Ranking minibinder variants against a bacterial quercetin 2,3-dioxygenase

The target is a bacterial quercetin 2,3-dioxygenase: MIRIRKSQERGLGRESWLESRHTFSFHTYQDPQHMGFRQLRVINEDRVAAGGGFGMHEHRDMEIFSFVISGALEHQDNLGNREKIGAGELQMFSAGTGIRHSEYNPSEHEEVHFFQIWIFPERQGLSPRYEKKSFDLAKPGLQLIASRDASQGSAVLHQDVRAYYGHLPTGDKIDFSLAVGRHAWLQLVDGRLELNAELLESGDGAALSEEGSLKLAAREKARFLLFDLN

The starting design is a 78-residue minibinder: MENKEVVEILKEKGLLDPDVEPEDVMDSLIDLILLIDFVPLEPEDEDDEDGLYFDVYIFEVKDGEVVLKSYYYEVDVP

Here is the predicted structure of the unmutated complex.
Amino acid sequence: MIRIRKSQERGLGRESWLESRHTFSFHTYQDPQHMGFRQLRVINEDRVAAGGGFGMHEHRDMEIFSFVISGALEHQDNLGNREKIGAGELQMFSAGTGIRHSEYNPSEHEEVHFFQIWIFPERQGLSPRYEKKSFDLAKPGLQLIASRDASQGSAVLHQDVRAYYGHLPTGDKIDFSLAVGRHAWLQLVDGRLELNAELLESGDGAALSEEGSLKLAAREKARFLLFDLN
Amino acid sequence: MENKEVVEILKEKGLLDPDVEPEDVMDSLIDLILLIDFVPLEPEDEDDEDGLYFDVYIFEVKDGEVVLKSYYYEVDVP
Repeated sequence: MIRIRKSQERGLGRESWLESRHTFSFHTYQDPQHMGFRQLRVINEDRVAAGGGFGMHEHRDMEIFSFVISGALEHQDNLGNREKIGAGELQMFSAGTGIRHSEYNPSEHEEVHFFQIWIFPERQGLSPRYEKKSFDLAKPGLQLIASRDASQGSAVLHQDVRAYYGHLPTGDKIDFSLAVGRHAWLQLVDGRLELNAELLESGDGAALSEEGSLKLAAREKARFLLFDLN
Repeated sequence: MENKEVVEILKEKGLLDPDVEPEDVMDSLIDLILLIDFVPLEPEDEDDEDGLYFDVYIFEVKDGEVVLKSYYYEVDVP
């Protein structure tokens, strides 16, 4: 079964410096039919104006990553990390027993466009940690960006989830196999993408259960995130 | 907690269609994260005035029963 989460039906978070789209219930946006999917709690697509950002705040017992599409995001935390992440870079942190951080757009002139993903950890009370990894957004195909075992140079994610970044030039195809009992979420960043005969447009998401594979065909150059879920 | 108890709570909260049969709850709940809280909770930090605080409950269906799998404390900022 494939369930489409249409881009325009996502929740909207808006400040003078922020446009955020919520795939699931978050902050003031509450929809009981869209609380999460498997281990995924949050998929937020954020656009933060120059100089805007999120002040110091706490997270606990959550695996959180940000993946930058364009521009840059600056993270600072109480573990002593201060990092800028630009296009094609991922920051991953395990909040565990607690982490406090801020996230700002360091540019005076350019918007940052990024996705923030929250994934329930495999267990509570993990030690807080932070990691940054770089990936080539222009490389066609699938790249493993986060995994439990850090395989293929991916960031460590403390849950039985594999996260991929995908780039399909117009007309390209991929057949991605799902093991029995696995679920998937595909988040289209931009482009037009066929998924098992369904057509996705920019910002659309899709939940897959009881599917043997994802058959992907780019009708227009497509960039996406793909989660292989327990 | 028994499936029928969870189903009735969810119907009372408007989270399930009142016509849902308890035996059909598996198809409705297997991928559902249920947020059962009394919002807003008080902030733990006065400087975090824009944060919203939630209790998040995760259920799964196991052997035809709805089982509480996990509970999380969550802070959402804008």

All structures and outcomes described here are computed, and none has been measured in an experiment.

The site mixes aromatic side chains with arginines. Binder strand 4 and the tail after it run past the target's F120, W118, F26, H27, F54 and H57, while strands 2 and 3 add contacts to F120, H27 and T28. Two binder acids, D31 and E74, form salt bridges with target R38 and R41, respectively. Each mutant is made from, and compared with, the working design, meaning the best so far.

1. Problem: What does L35I do in strand 2? Solution: It is predicted to be harmless, and the working design stays as it is. Binder L35 has no steady contact, whereas I35 rests against target M35. The new hydrophobic contact brings no evident benefit.

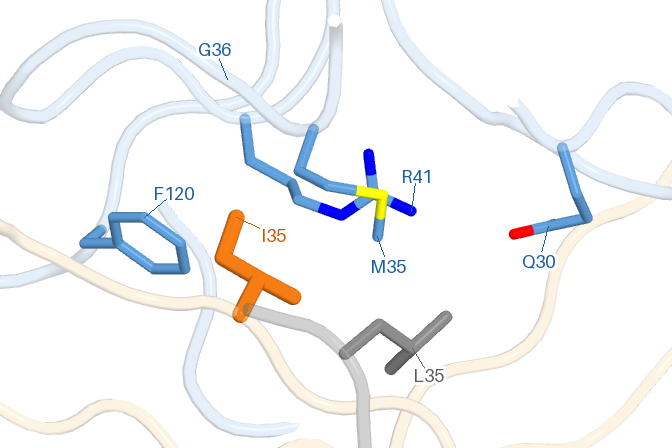
L35I near target M35, R41 and F120, with the old side chain in gray, the new one in orange and target residues in blue. Each close-up shows one of several predicted models, with close polar atoms joined by dashes; the description keeps to bonds found in a majority of the models.

2. Problem: How does D76Q fare in strand 4? Solution: Predicted binding is weaker, and the edit is set aside. Binder D76 lies against target F26 and H27 and hydrogen-bonds to the H27 backbone. With the longer, neutral glutamine, the binder has no reliable placement, so contacts cannot show what goes amiss.

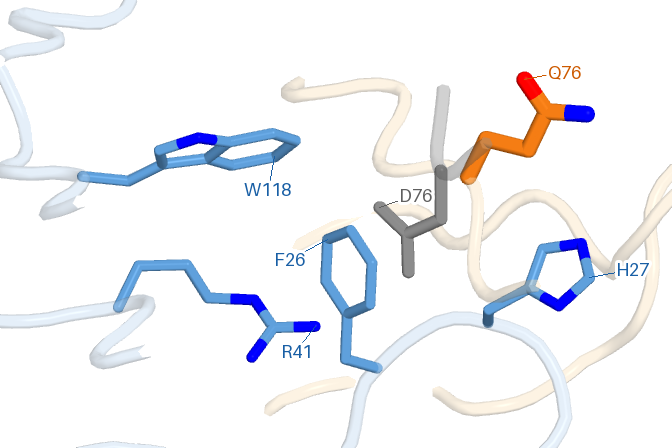
D76Q laid onto the earlier design's pose, beside target F26, H27, R41 and W118.

3. Problem: What follows from E44Q/Y72L, in a loop and strand 4? Solution: The pair is expected to reduce affinity greatly. Binder E44 has no steady partner and Y72 sits against target F120, but the mutant cannot be positioned with confidence. Losing an aromatic contact is a plausible cause, though neither edit is tested alone.

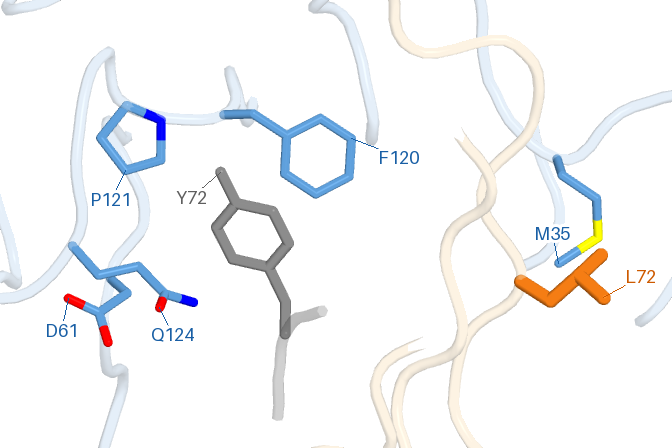
Y72L laid onto the earlier design's pose, near target D61, F120 and P121.

4. Problem: Where does D27V/I58V, in strands 1 and 3, rank? Solution: It comes out ahead in the prediction and becomes the working design. Binder position 27 trades a glancing contact with target R3 for one with P32, and the smaller V58 only grazes target F120, where I58 packed. The binder shifts, bringing its M26 against target Q30 and P32, and its S28 against target M35. That repositioning may explain the gain, which cannot be assigned to either edit.

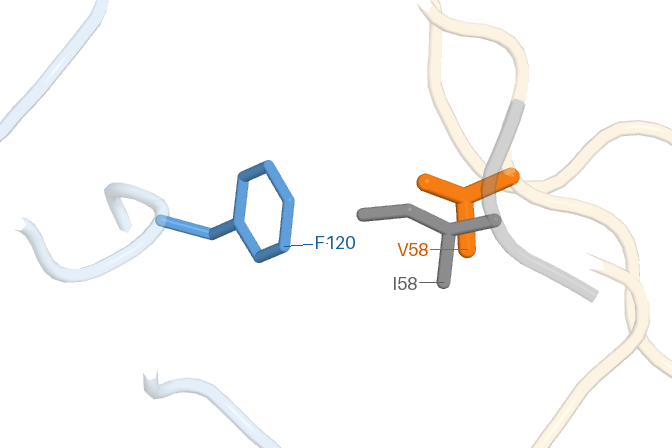
I58V beside target F120.

5. Problem: What about D37Q/D76Q, in strands 2 and 4? Solution: Predicted binding is stronger, and both edits are carried forward. Binder D37 has no steady contact, but Q37 hydrogen-bonds to target Q30 and R41 and leans on M35. Binder Q76 keeps the aspartate's contacts and adds target W118. Nearby, binder L35 takes over from L34 and I36 against target M35 and also meets F120, while binder D31 gains a backbone hydrogen bond to target R38. Glutamine's reach and ability to both donate and accept hydrogen bonds may help. Since D76Q alone falls behind in mutant 2, its effect seems to depend on the surrounding sequence.

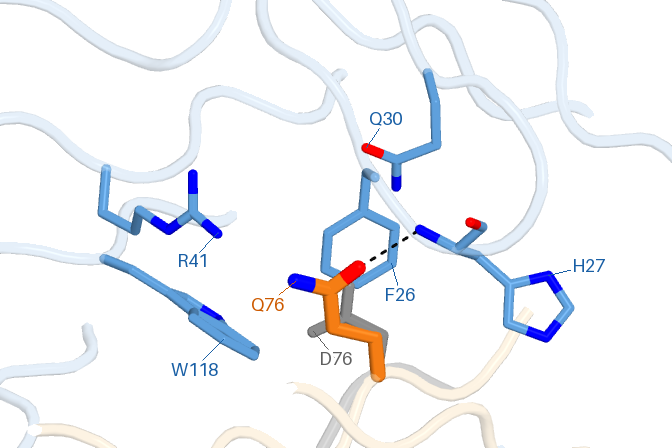
D76Q among target F26, H27, Q30, R41 and W118.

6. Problem: How does M26E/D31E, in strand 1 and the next loop, compare? Solution: It is predicted to be harmful. Binder M26 nestles against target Q30, D31, P32 and M35, a patch that glutamate only skims. Binder E31 retains the backbone hydrogen bond to target R38 and meets F37, but gives up packing with R38 and H183 and a hydrogen bond to S209. Either loss could be responsible.

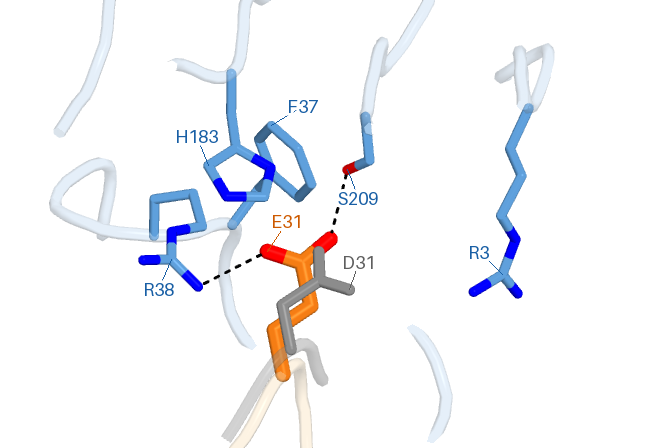
Binder edit D31E near target F37, R38, H183 and S209.

7. Problem: What does the loop edit L32D change? Solution: It is expected to enhance affinity and joins the working design. Binder L32 has no steady partner, while D32 forms a salt bridge with target R38. Binder I33 also settles against R38, although binder D31 loses its backbone hydrogen bond there. Replacing an idle hydrophobic side chain with a complementary charge probably accounts for the gain.

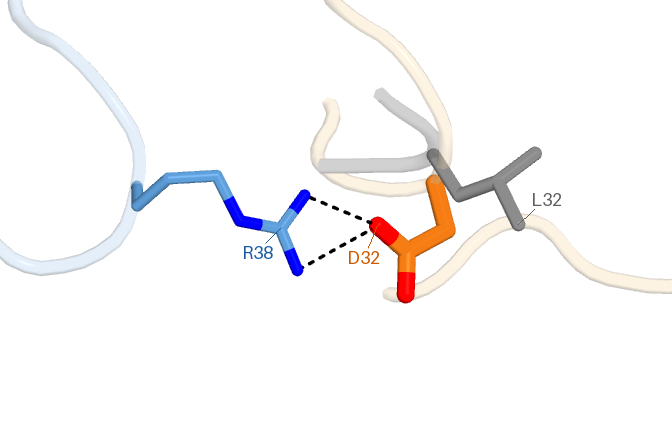
L32D beside target R38.

8. Problem: What happens with I33E/P78R, in strand 2 and at the C-terminus? Solution: It comes out behind in the prediction. Binder E33 lacks isoleucine's contact with target R38. Binder R78 adds a salt bridge to target E15 but loses proline's contact with H27. Among other rearrangements, the bridge from binder D32 to target R38 disappears, as does the contact of binder L35 with target F120. These losses may outweigh the new charge pair.

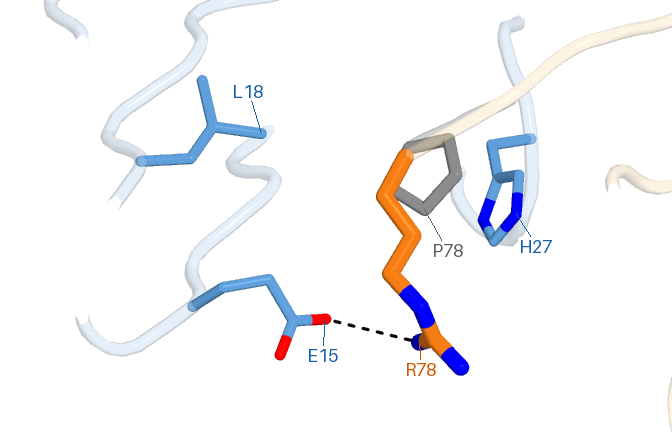
P78R near target E15, L18 and H27.

9. Problem: How does E74W fare in strand 4? Solution: Predicted binding is weaker. Binder E74 lies against target R41, M62 and W118 and forms a salt bridge with R41. Tryptophan keeps those neighbors and adds F120, but cannot make the bridge. Its bulk may also disturb the strand, since binder Y73 and V75 lose touch with target R60 and E58.

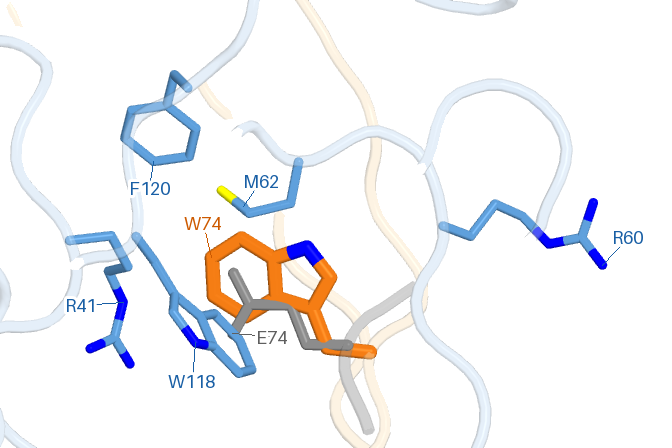
E74W among target R41, R60, M62, W118 and F120.

10. Problem: What is the effect of S28Q/Y73E, in strands 1 and 4? Solution: Predicted binding is about the same, and neither edit is kept. Binder Q28 preserves serine's contact with target M35 and adds hydrogen bonds to the M35 and G36 backbone. Binder E73 only brushes target R60, where tyrosine packed, despite their opposite charges. Gains and losses, here and elsewhere, may cancel.

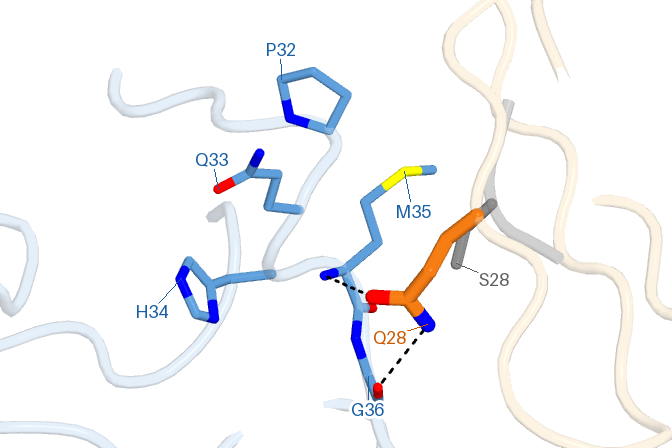
S28Q beside the target loop from P32 to G36.

11. Problem: Where does M26E/Y73L, also in strands 1 and 4, rank? Solution: It comes out far behind in the prediction. Binder M26 covers the target patch around P32, and Y73 lies against target R60. Replacing both leaves no dependable bound arrangement. Mutant 6 shares M26E, which casts suspicion on that edit without isolating it.

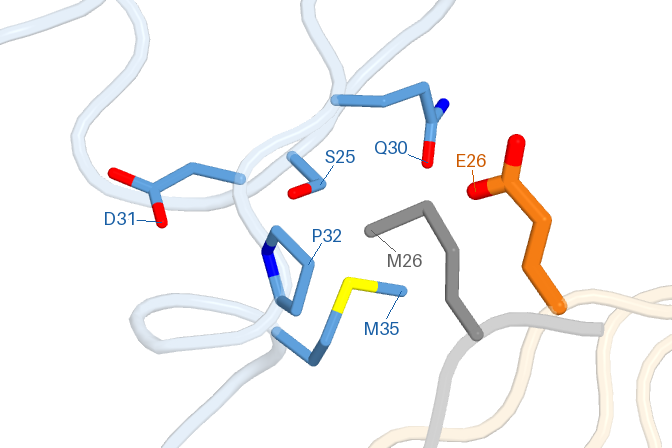
M26E near target Q30, D31, P32 and M35.

12. Problem: What does V27A do in strand 1? Solution: It is predicted to be harmless, and the working design keeps valine. Binder V27 only grazes target P32, and alanine grazes P32 and M35. Binder M26 loses its contact with target D31 at no apparent cost. Valine's extra bulk seems to matter little here.

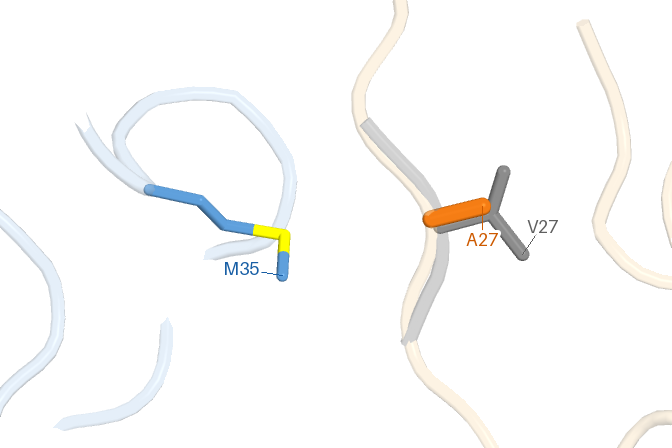
V27A beside target M35.

13. Problem: And S28N, one position along? Solution: It is expected to reduce affinity sharply. Serine and asparagine both sit against target M35, so the local contact does not explain the result. Farther away, binder I33 leaves target R38, and binder Y72 leaves target D61 and P121, suggesting a change in seating. Size alone is an unlikely cause, because the larger glutamine is tolerated in mutant 10.

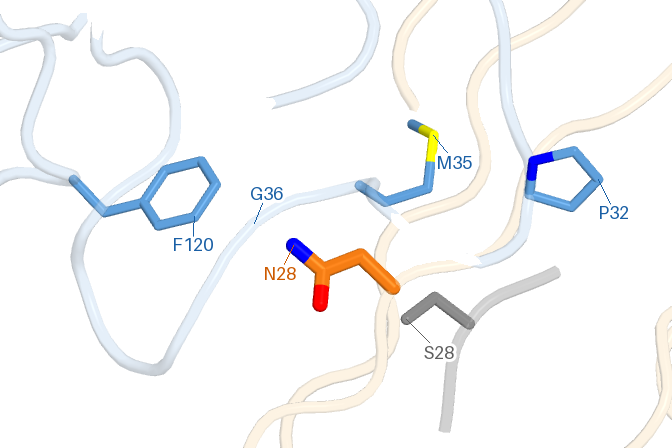
S28N near target P32, M35, G36 and F120.

14. Problem: How does L52A compare, in strand 3? Solution: Predicted binding is much weaker. Binder L52 presses against target H27 and T28, and the alanine mutant has no trustworthy placement. A lone methyl group is probably too short to cover that target loop.

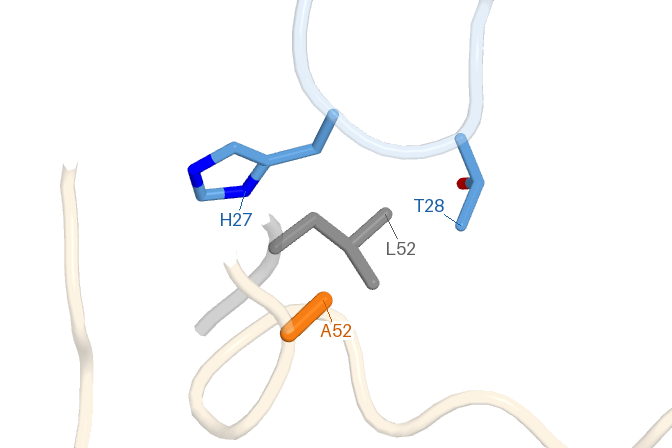
L52A beside target H27 and T28.

15. Problem: What follows from E74Q in strand 4? Solution: It is predicted to be harmful. Binder Q74 keeps the contact with target W118 but loses those with M62 and R41, including the salt bridge. Glutamine is close to glutamate in size, so this result and E74W together point to the negative charge as important.

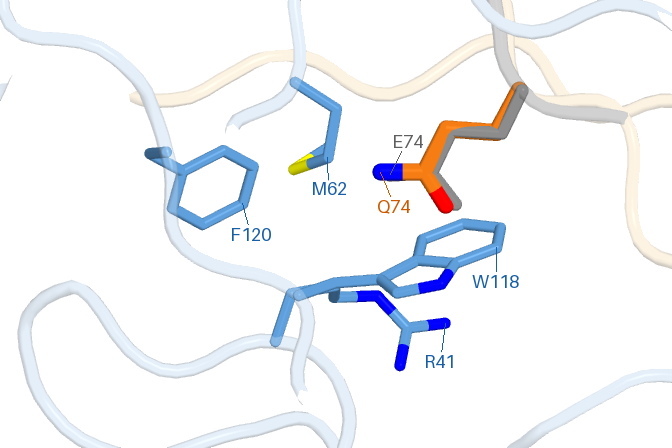
E74Q among target R41, M62, W118 and F120.

16. Problem: What happens with Q76E in the same strand? Solution: It comes out far behind in the prediction. Binder Q76 touches target F26, H27 and W118 and hydrogen-bonds to the H27 backbone, while the mutant cannot be placed reliably. Glutamate lacks the amide's hydrogen-bond donor and may push a charge too far among the rings. Charge alone is not a sufficient explanation, since the shorter aspartate is accommodated in earlier designs.

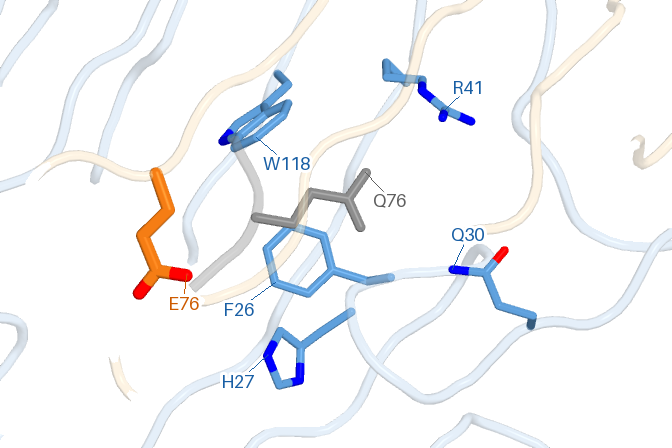
Q76E laid onto the earlier design's pose, near target F26, H27 and W118.

The best design overall is mutant 7, which carries D27V/L32D/D37Q/I58V/D76Q. Its predicted binding is far stronger than that of the start, and its interface is modelled with confidence.

Its sequence is: MENKEVVEILKEKGLLDPDVEPEDVMVSLIDDILLIQFVPLEPEDEDDEDGLYFDVYVFEVKDGEVVLKSYYYEVQVP

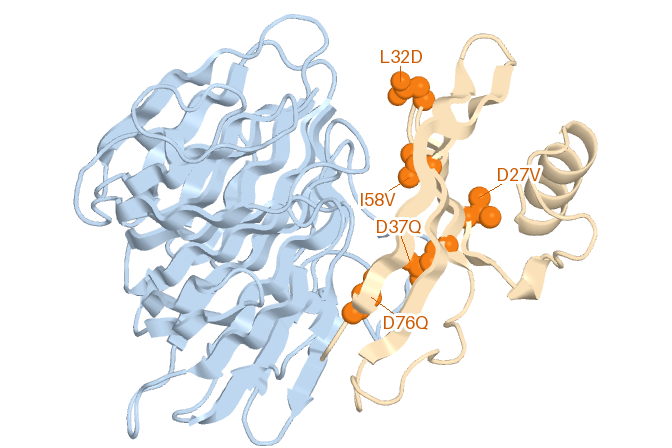
The final complex, with the target in pale blue, the binder in pale orange and side chains that differ from the start as orange spheres.

What does this target want from a binder? The predictions favor acids facing its arginines: binder D31 and D32 at target R38, and binder E74 at target R41. They also favor hydrophobic or aromatic cover, with binder L52 on target H27 and T28, and binder L35, V58 and Y72 around target F120. Binder M26, I33 and Y72 look worth keeping, though that evidence comes from paired edits. Glutamines at binder positions 37 and 76 are favored together, supplying hydrogen bonds to target Q30, R41 and the H27 backbone. Binder position 27 accepts valine or alanine.

The predictions argue against removing the charge at binder position 74, trimming 52 to alanine, or placing asparagine at 28 or glutamate at 76, and less certainly against glutamate at 26.